The starting design is a nanobody modelled against a DUF4878 domain-containing protein. It sits with CDR2 at the centre of the interface, flanked by CDR1 and framework residues, while CDR3 makes little contact.

Target: MTKRIFSIFLIALVFISCNNNEKPTTAIDTGRLFIRTTLDGNFTDAEPLLYKDTINIELFDSYKNFYNSHISEADKKSYKESDYTINKYQDLNDSTAVINYSNSYMKKPMEVKIIRDKGEWKIDFKHTSAGNTSN

Starting design: QVQLQESGGGLVQAGGSLRLSCKASGISSNAAMTTWYRQAPGKERELVALIIGNMFAETVDSVKGRFTISRDNVQNTVYLEMNNLKPEDTAVYYCNALDSDDDEDYWGQGTQVTVSS

Here is the predicted structure of the unmutated complex.
Amino acid sequence: MTKRIFSIFLIALVFISCNNNEKPTTAIDTGRLFIRTTLDGNFTDAEPLLYKDTINIELFDSYKNFYNSHISEADKKSYKESDYTINKYQDLNDSTAVINYSNSYMKKPMEVKIIRDKGEWKIDFKHTSAGNTSN
Amino acid sequence: QVQLQESGGGLVQAGGSLRLSCKASGISSNAAMTTWYRQAPGKERELVALIIGNMFAETVDSVKGRFTISRDNVQNTVYLEMNNLKPEDTAVYYCNALDSDDDEDYWGQGTQVTVSS
């Protein structure tokens, strides 16, 4: 009986003491970090959160290029100063979640899809939902 | 085979409004990115607006506040709503769509917008 309890404590200590303390460990925290870093224009910190398929990489690069080339410094500042509200969070299954959110600058509902890949939660940037989006 | 069809262009007086549509067929429902461009006579093609997934929909600064991009994912159609049109908005408007299933983008044939003073 004591051997099983001891093994559980060893596993827990390894997770707490040895693992990286900087990356999010839940779907919702992964989504929150992606929303905040993209509002900040911090693509260096946003990019590692992506599920790295070819399409997601292309979309993210297009977003970076548009942000850098076609968004005014005033609008960049407004995004960076904005807050966001989570309107709805859904666990669709053990490997998929969706966040519906709005930022306080544009106020339009948007969605972030988060998928589990090899034990880590990642952003599926190519996700579209039924319904309309606008800017 | 993916096909794009622009529509909604025409002749309008300055201050008027038009709504352009870019309808995709031959894909399930997922243009992962749709971009509007325009080309005025004697000018290079220029970017107007971009919509990516459910996360990003923006217009370039020169039309911000006047143009709005939106998507109907059920109809697989992207709209460009153009308000307070000016003669300098006169151009052929093209949509481009990146299909989420292959690494190719597709172009429509364009729709003419003419804004008279």
């Amino acid at each position: 009986m004591t051997k099983r309890i001891f093994s559980i404590f060893l596993i827990a200590l390894v997770f707490i003491s040895c693992n990286n303390n900087e990356k999010p460990t839940t779907a919702i925290d992964t989504g929150r970090l992606f929303i905040r870093t993209t509002l900040d224009g911090n693509f260096t910190d946003a990019e590692p959160l992506l599920y790295k398929d070819t399409i997601n990489i292309e979309l993210f690069d297009s977003y970076k290029n548009f942000y850098n080339s076609h968004i005014s410094e005033a609008d960049k500042k407004s995004y960076k100063e904005s807050d966001y509200t989570i309107n709805k969070y859904q666990d669709l299954n053990d490997s998929t979640a969706v966040i519906n959110y709005s930022n306080s600058y544009m106020k339009k509902p948007m969605e972030v899809k988060i998928i589990r890949d090899k034990g880590e939660w990642k952003i599926d940037f190519k996700h579209t939902s039924a319904g309309n989006t606008s800017n | 085979q993916v096909q794009l069809q622009e529509s909604g262009g025409g002749l309008v007086q300055a201050g008027g409004s038009l709504r352009l549509s870019c309808k995709a067929s031959g894909i399930s429902s997922n243009a992962a990115m749709t971009t509007w461009y325009r080309q005025a006579p004697g000018k290079e093609r220029e970017l107007v607006a971009l919509i990516i997934g459910n996360m990003f929909a923006e217009t370039v600064d020169s039309v911000k506040g006047r143009f709005t991009i939106s998507r109907d994912n059920v109809q697989n159609t992207v709209y460009l709503e153009m308000n307070n049109l000016k003669p300098e908005d006169t151009a052929v408007y093209y949509c481009n769509a990146l299909d989420s299933d292959d690494d190719e983008d597709y172009w429509g044939q364009g729709t003419q917008v003419t804004v008279s003073s």

Numbering runs sequentially along each chain rather than following an antibody scheme. All structures and binding effects here come from prediction, not measurement.

The binder's Ile52, Met55 and Phe56 cover a largely hydrophobic surface that includes target Phe34, Leu59, Tyr63, Phe66 and Phe125. Beside them, binder Asn54 hydrogen-bonds to target Glu111, His127 and Ser129. Each candidate is compared with its parent sequence, the best design up to that point.

The first candidate has serine in place of Leu98, which grazes target Glu58 and Leu59, and valine in place of Asp103, which lies near the like-charged target Glu58. Put simply, the pair is predicted to make this binder stick far less tightly. No reliable binding pose emerges, so any relief of charge repulsion apparently fails to offset the cost.

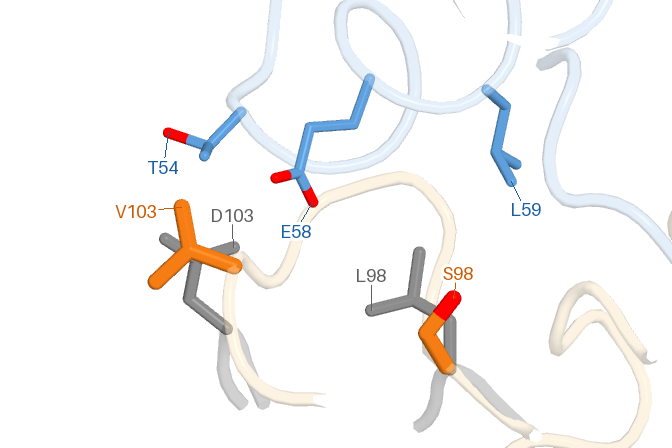
Serine in place of Leu98 and valine in place of Asp103, overlaid on the parent's pose near target Thr54, Glu58 and Leu59, with old side chains gray, new ones orange and target residues blue. Only one of the repeated predictions is pictured each time, with dashes for its possible hydrogen bonds; the text goes by what most predictions agree on, which may be fewer bonds.

Next come tyrosine in place of Asn54, the hydrogen-bond partner of target Glu111, His127 and Ser129, and asparagine in place of the lightly contacting Leu98. This variant's predicted affinity is far lower than that of the parent sequence. It cannot be placed with confidence, perhaps because tyrosine is too bulky for this polar site.

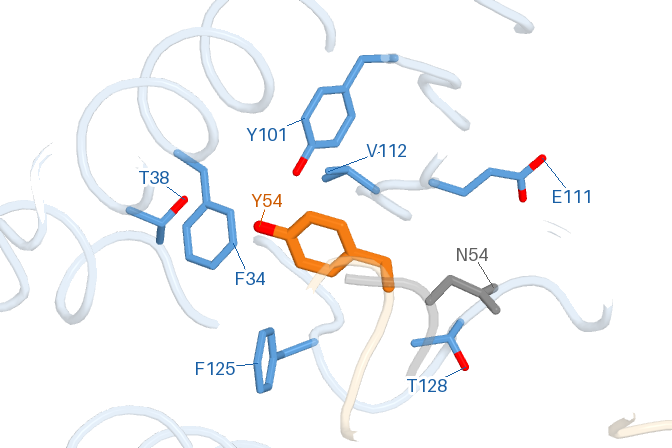
Tyrosine in place of Asn54, with target residues including Glu111, Phe125 and Thr128.

Another candidate puts arginine in place of Met55, which nestles against target Phe34, Tyr101, Val112 and Phe125, and phenylalanine in place of Ser100, which brushes target Ile55. It is computed to be a much weaker binder than the parent sequence. Its pose is uncertain, but burying a charge among hydrophobic residues is a likely penalty.

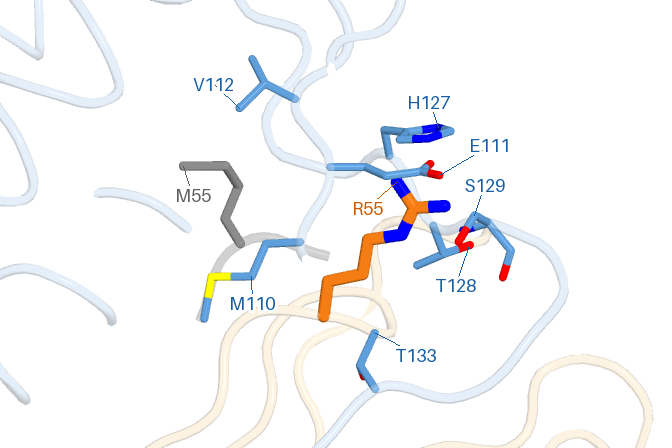
Arginine in place of Met55, overlaid on the parent's pose near target Met110, Val112 and His127.

Serine in place of Asn30, isoleucine in place of Leu50 and isoleucine in place of Asn54 are tried together. Asn30 skims target Thr128, Leu50 rests on target Phe66, and Asn54 holds its hydrogen-bond network. The substitutions are predicted to make the nanobody bind far worse. No dependable complex results, possibly because isoleucine cannot supply asparagine's side-chain hydrogen bonds.

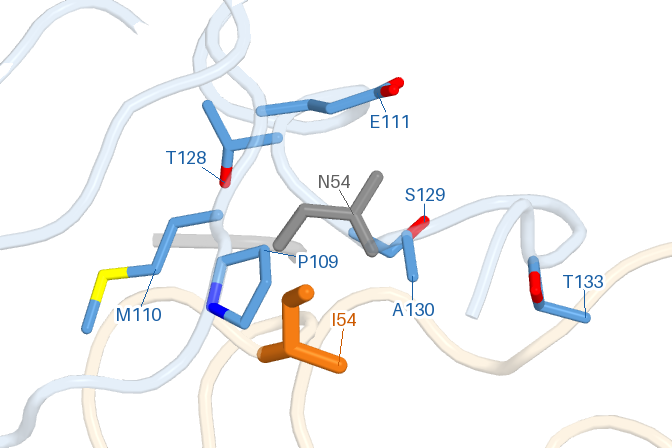
Isoleucine in place of Asn54, with target residues including Glu111, Thr128 and Ser129.

The next candidate has phenylalanine in place of Ile52, which contacts target Leu59, Ser62, Tyr63 and Phe125, and asparagine in place of Asp102, which just reaches target Ile55. With both present, the target is expected to be engaged far worse than by the parent sequence. The binding geometry is unresolved; the ring may overfill a space suited to isoleucine.

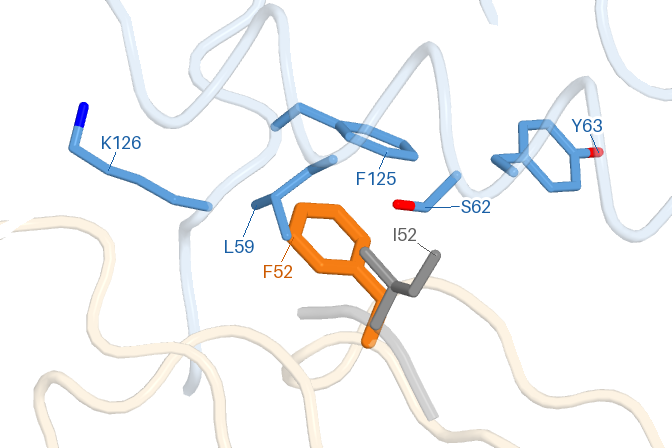
Phenylalanine in place of Ile52, overlaid on the parent's pose among target Leu59, Ser62, Tyr63 and Phe125.

Methionine in place of Thr59 is paired with leucine in place of Asp102. The old residues make glancing contact with target Phe66 and Ile55, respectively. In the model, this binder sticks far less tightly. It finds no convincing pose, and those slight contacts do not explain why.

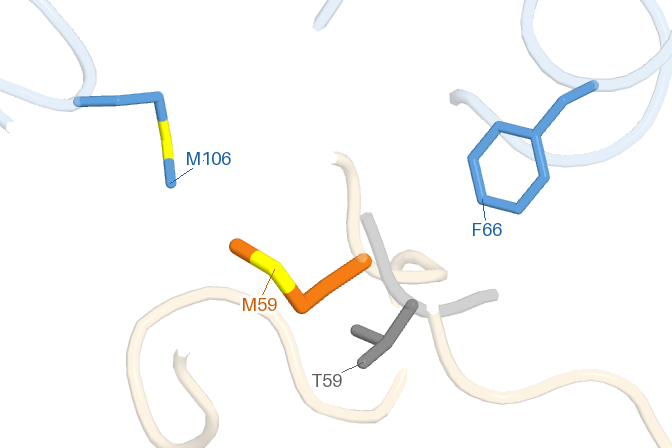
Methionine in place of Thr59, with target Phe66 and Met106.

Asparagine in place of Gly53, which lightly touches target Phe125, His127 and Thr128, accompanies leucine in place of the hydrogen-bonding Asn54. Computed affinity is lower than that of the parent sequence. Asn53 leans on target Thr128 and Leu54 on target Glu111 and Asn132, but position 54's hydrogen bonds vanish, and binder Ile52 loses target Leu59 and Ser62. The new packing probably cannot repay these losses.

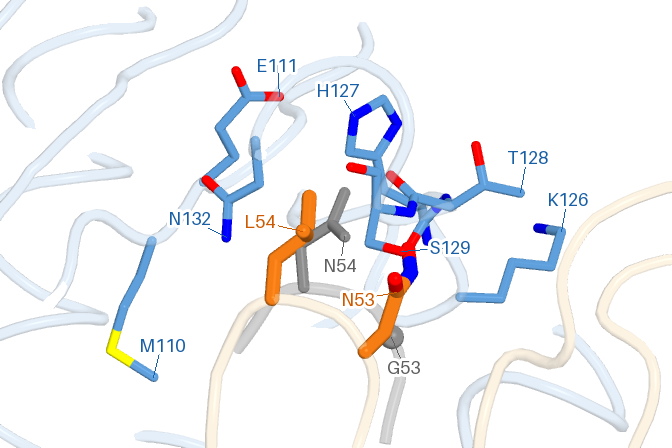
Asparagine in place of Gly53 and leucine in place of Asn54, near target Glu111, His127, Thr128 and Asn132.

Serine in place of Asn54 comes with phenylalanine in place of Met55, altering both the hydrogen-bond network and the contact with target Phe34, Tyr101, Val112 and Phe125. This variant is predicted to be a stronger binder and becomes the parent sequence. Ser54 hydrogen-bonds to the backbone of target Glu111 and Thr128, while Phe55 meets target Phe34, Thr38, Tyr63, Phe125 and Thr128. Binder Leu98 and Asp103 gain packing, though Ile52 loses some. The ring plausibly suits its aromatic neighbours while serine preserves a polar anchor.

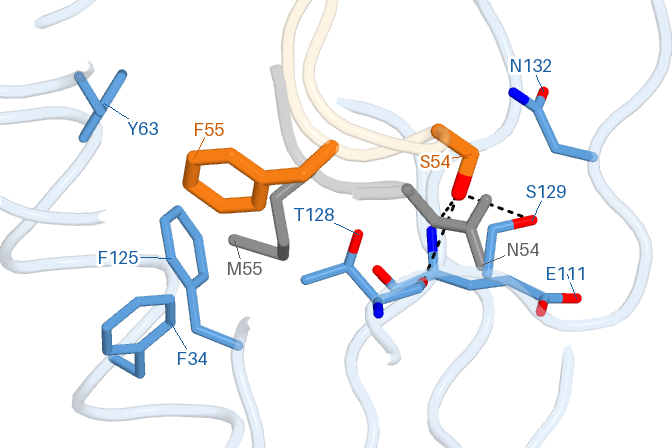
Serine in place of Asn54 and phenylalanine in place of Met55, near target Phe34, Tyr63, Glu111 and Phe125.

The following candidate carries leucine in place of Ala32, aspartate in place of Gly53 and asparagine in place of Asp101. Ala32 lies against target Leu59 and Lys126, Gly53 grazes target Thr128, Ser129 and Asn132, and Asp101 brushes target Ile55. Together the substitutions are expected to make the nanobody bind worse. Leu32 keeps the same partners, Asp53 meets target His127, and Asn101 has no lasting contact. Binder Ser54 loses both its bonds to the target backbone, suggesting that its larger neighbour disturbs the loop.

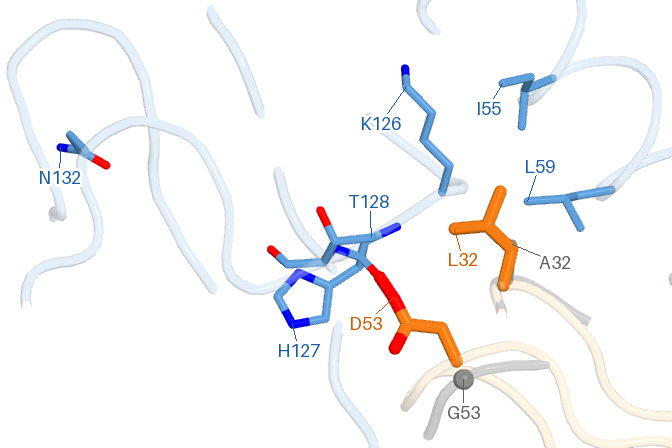
Leucine in place of Ala32 and aspartate in place of Gly53, near target Leu59, Lys126 and His127.

Arginine in place of Ile52, now resting on target Tyr63 and Phe125, is combined with glutamate in place of Asp103, which touches target Thr54. With these present, modelled engagement is far worse than for the parent sequence. No trustworthy pose is found, and a long, charged side chain probably fits poorly against those rings.

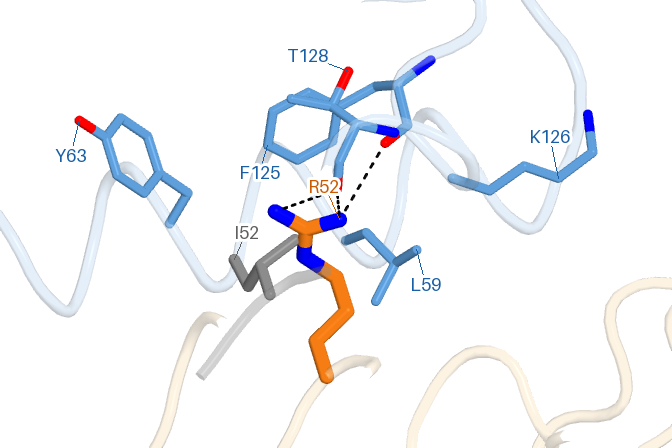
Arginine in place of Ile52, with target residues including Leu59, Tyr63 and Phe125.

Another candidate has phenylalanine in place of Leu50, asparagine in place of Ile52 and leucine in place of Ala57. Leu50 contacts target Phe66, Ile52 contacts target Tyr63 and Phe125, and Ala57 has no consistent partner. Put simply, the predicted grip on the target is far looser. Placement is uncertain, and a polar residue at the hydrophobic position 52 is one plausible cause.

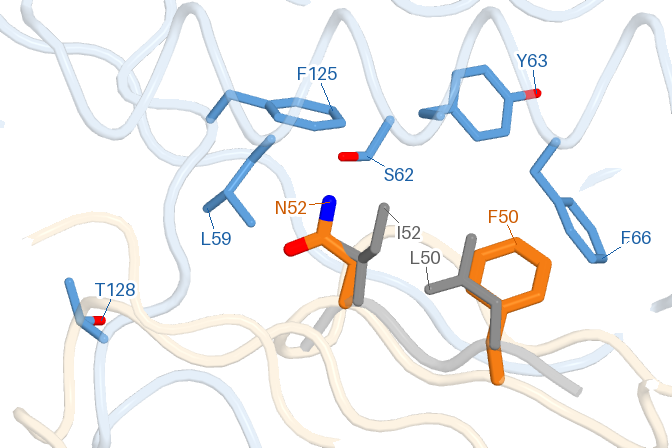
Phenylalanine in place of Leu50 and asparagine in place of Ile52, near target Tyr63, Phe66 and Phe125.

Serine in place of Gly53, which skims target Thr128, Ser129 and Asn132, is tried with histidine in place of Asp105, which lacks a stable target contact. Predicted affinity is higher than that of the parent sequence, and both substitutions carry forward. Ser53 hydrogen-bonds to the backbone of target Phe125 and touches target Lys126, while His105 hydrogen-bonds to target Glu58. Binder Ile52 regains target Leu59 and Ser62, and Ser54's bonds rearrange. Either new hydrogen bond could help, as could removing an acid near the target's glutamate.

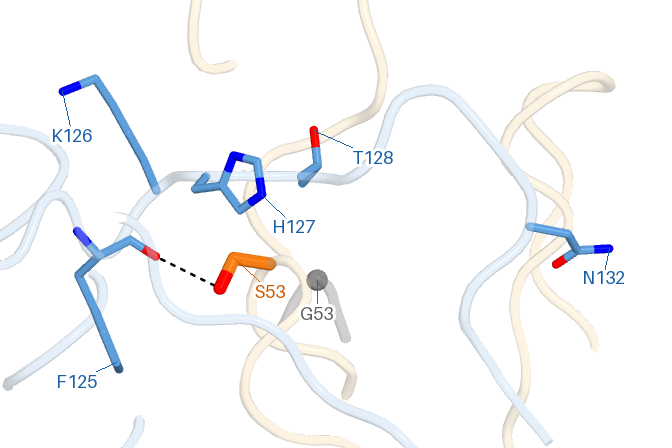
Serine in place of Gly53, near target Phe125, Lys126 and His127.

Next are valine in place of Ser29, proline in place of Ala32 and glycine in place of the binder's Glu58. Ser29 has no regular partner, Ala32 touches target Leu59, and Glu58 lies against target Phe66 and hydrogen-bonds to target Tyr79. The variant is computed to be a stronger binder and becomes the parent sequence. Pro32 reaches both target Ile55 and Leu59, and binder Asn30 gains packing against target Thr128. Val29 makes no lasting contact, and Gly58 only grazes target Phe66. Proline may add hydrophobic contact and stiffen CDR1, though its contribution is not isolated.

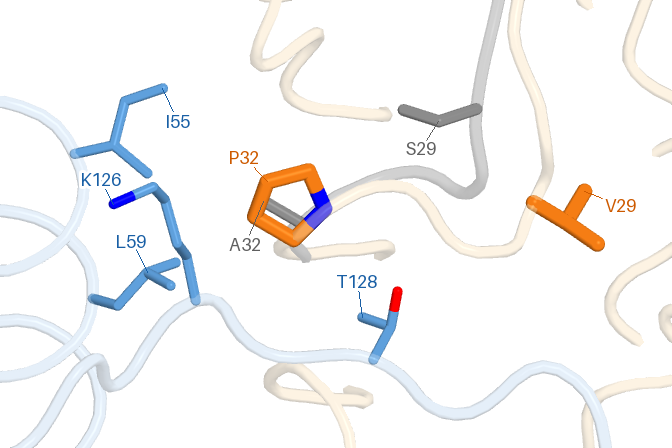
Valine in place of Ser29 and proline in place of Ala32, with target Ile55, Leu59, Lys126 and Thr128.

A further candidate puts tryptophan in place of Leu50, phenylalanine in place of Gly58 and arginine in place of His105. Leu50 and, faintly, Gly58 touch target Phe66, while His105 bonds to target Glu58. These substitutions are predicted to make the nanobody bind far worse. No clear pose emerges; two large rings may crowd the target helix around Phe66.

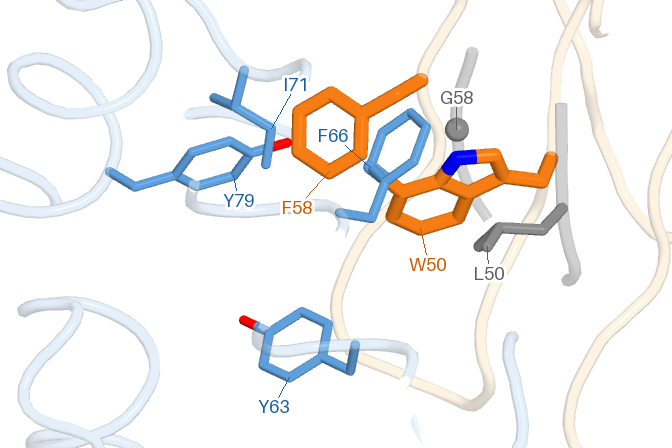
Tryptophan in place of Leu50 and phenylalanine in place of Gly58, with target Tyr63, Phe66, Ile71 and Tyr79.

Glycine in place of Ser54, which hydrogen-bonds to target Glu111, His127 and Ser129, is paired with tyrosine in place of Leu98, which rests on target Glu58. With both present, the target is expected to be engaged far worse than by the parent sequence. Gly54 retains only faint contacts. Tyr98 covers target Ile55, Glu58 and Leu59, but binder Asn30, Pro32 and Ile52 each lose a contact. Glycine probably loosens the polar anchor, and tyrosine may displace its neighbours.

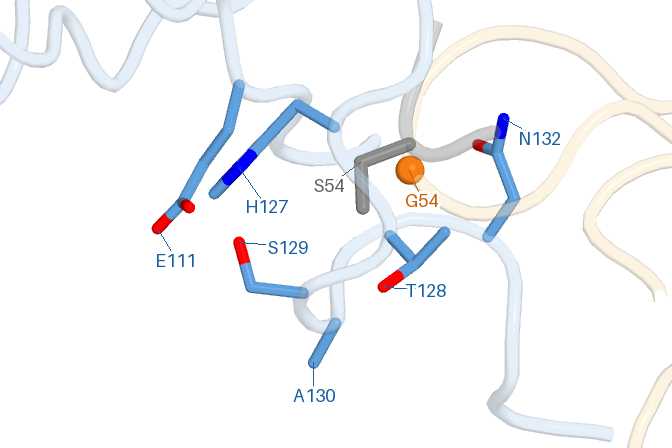
Glycine in place of Ser54, near target Glu111, His127 and Ser129.

The best design overall carries Val29, Pro32, Ser53, Ser54, Phe55, Gly58 and His105. Its interface is confidently modelled, and it is predicted to bind far better than the starting design.

Final design: QVQLQESGGGLVQAGGSLRLSCKASGISVNAPMTTWYRQAPGKERELVALIISSFFAGTVDSVKGRFTISRDNVQNTVYLEMNNLKPEDTAVYYCNALDSDDDEHYWGQGTQVTVSS

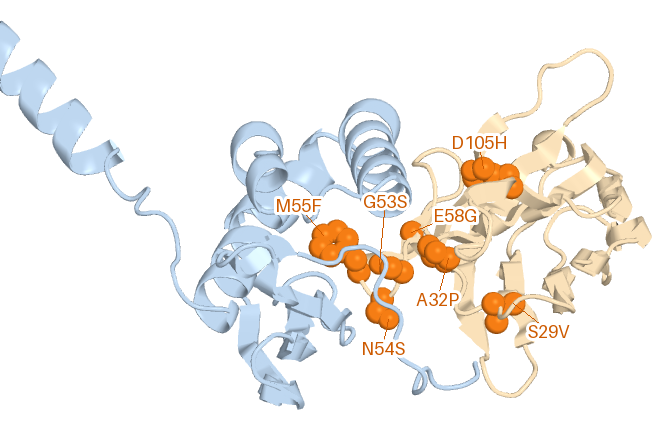
The whole final complex, with the target pale blue, the binder pale orange and side chains that differ from the start as orange spheres.

For this target, the predictions favor a hydrophobic CDR2 core edged by small polar residues. Binder Ile52, Phe55 and Phe56 cover the target's aromatic surface, while Ser53 and Ser54 hydrogen-bond to the adjoining loop and strand. Around them, Pro32 and Met33 meet target Leu59, Leu47 and Leu50 meet target Phe66, and Leu98 and His105 meet target Glu58.

Because substitutions always come in groups, lessons about single positions remain inferences. Within that limit, the predictions favor keeping leucine at binder positions 50 and 98, and avoiding aromatic, polar or charged residues at 52, side chains larger than serine at 53, glycine or bulky hydrophobic residues at 54, and a positive charge at 55.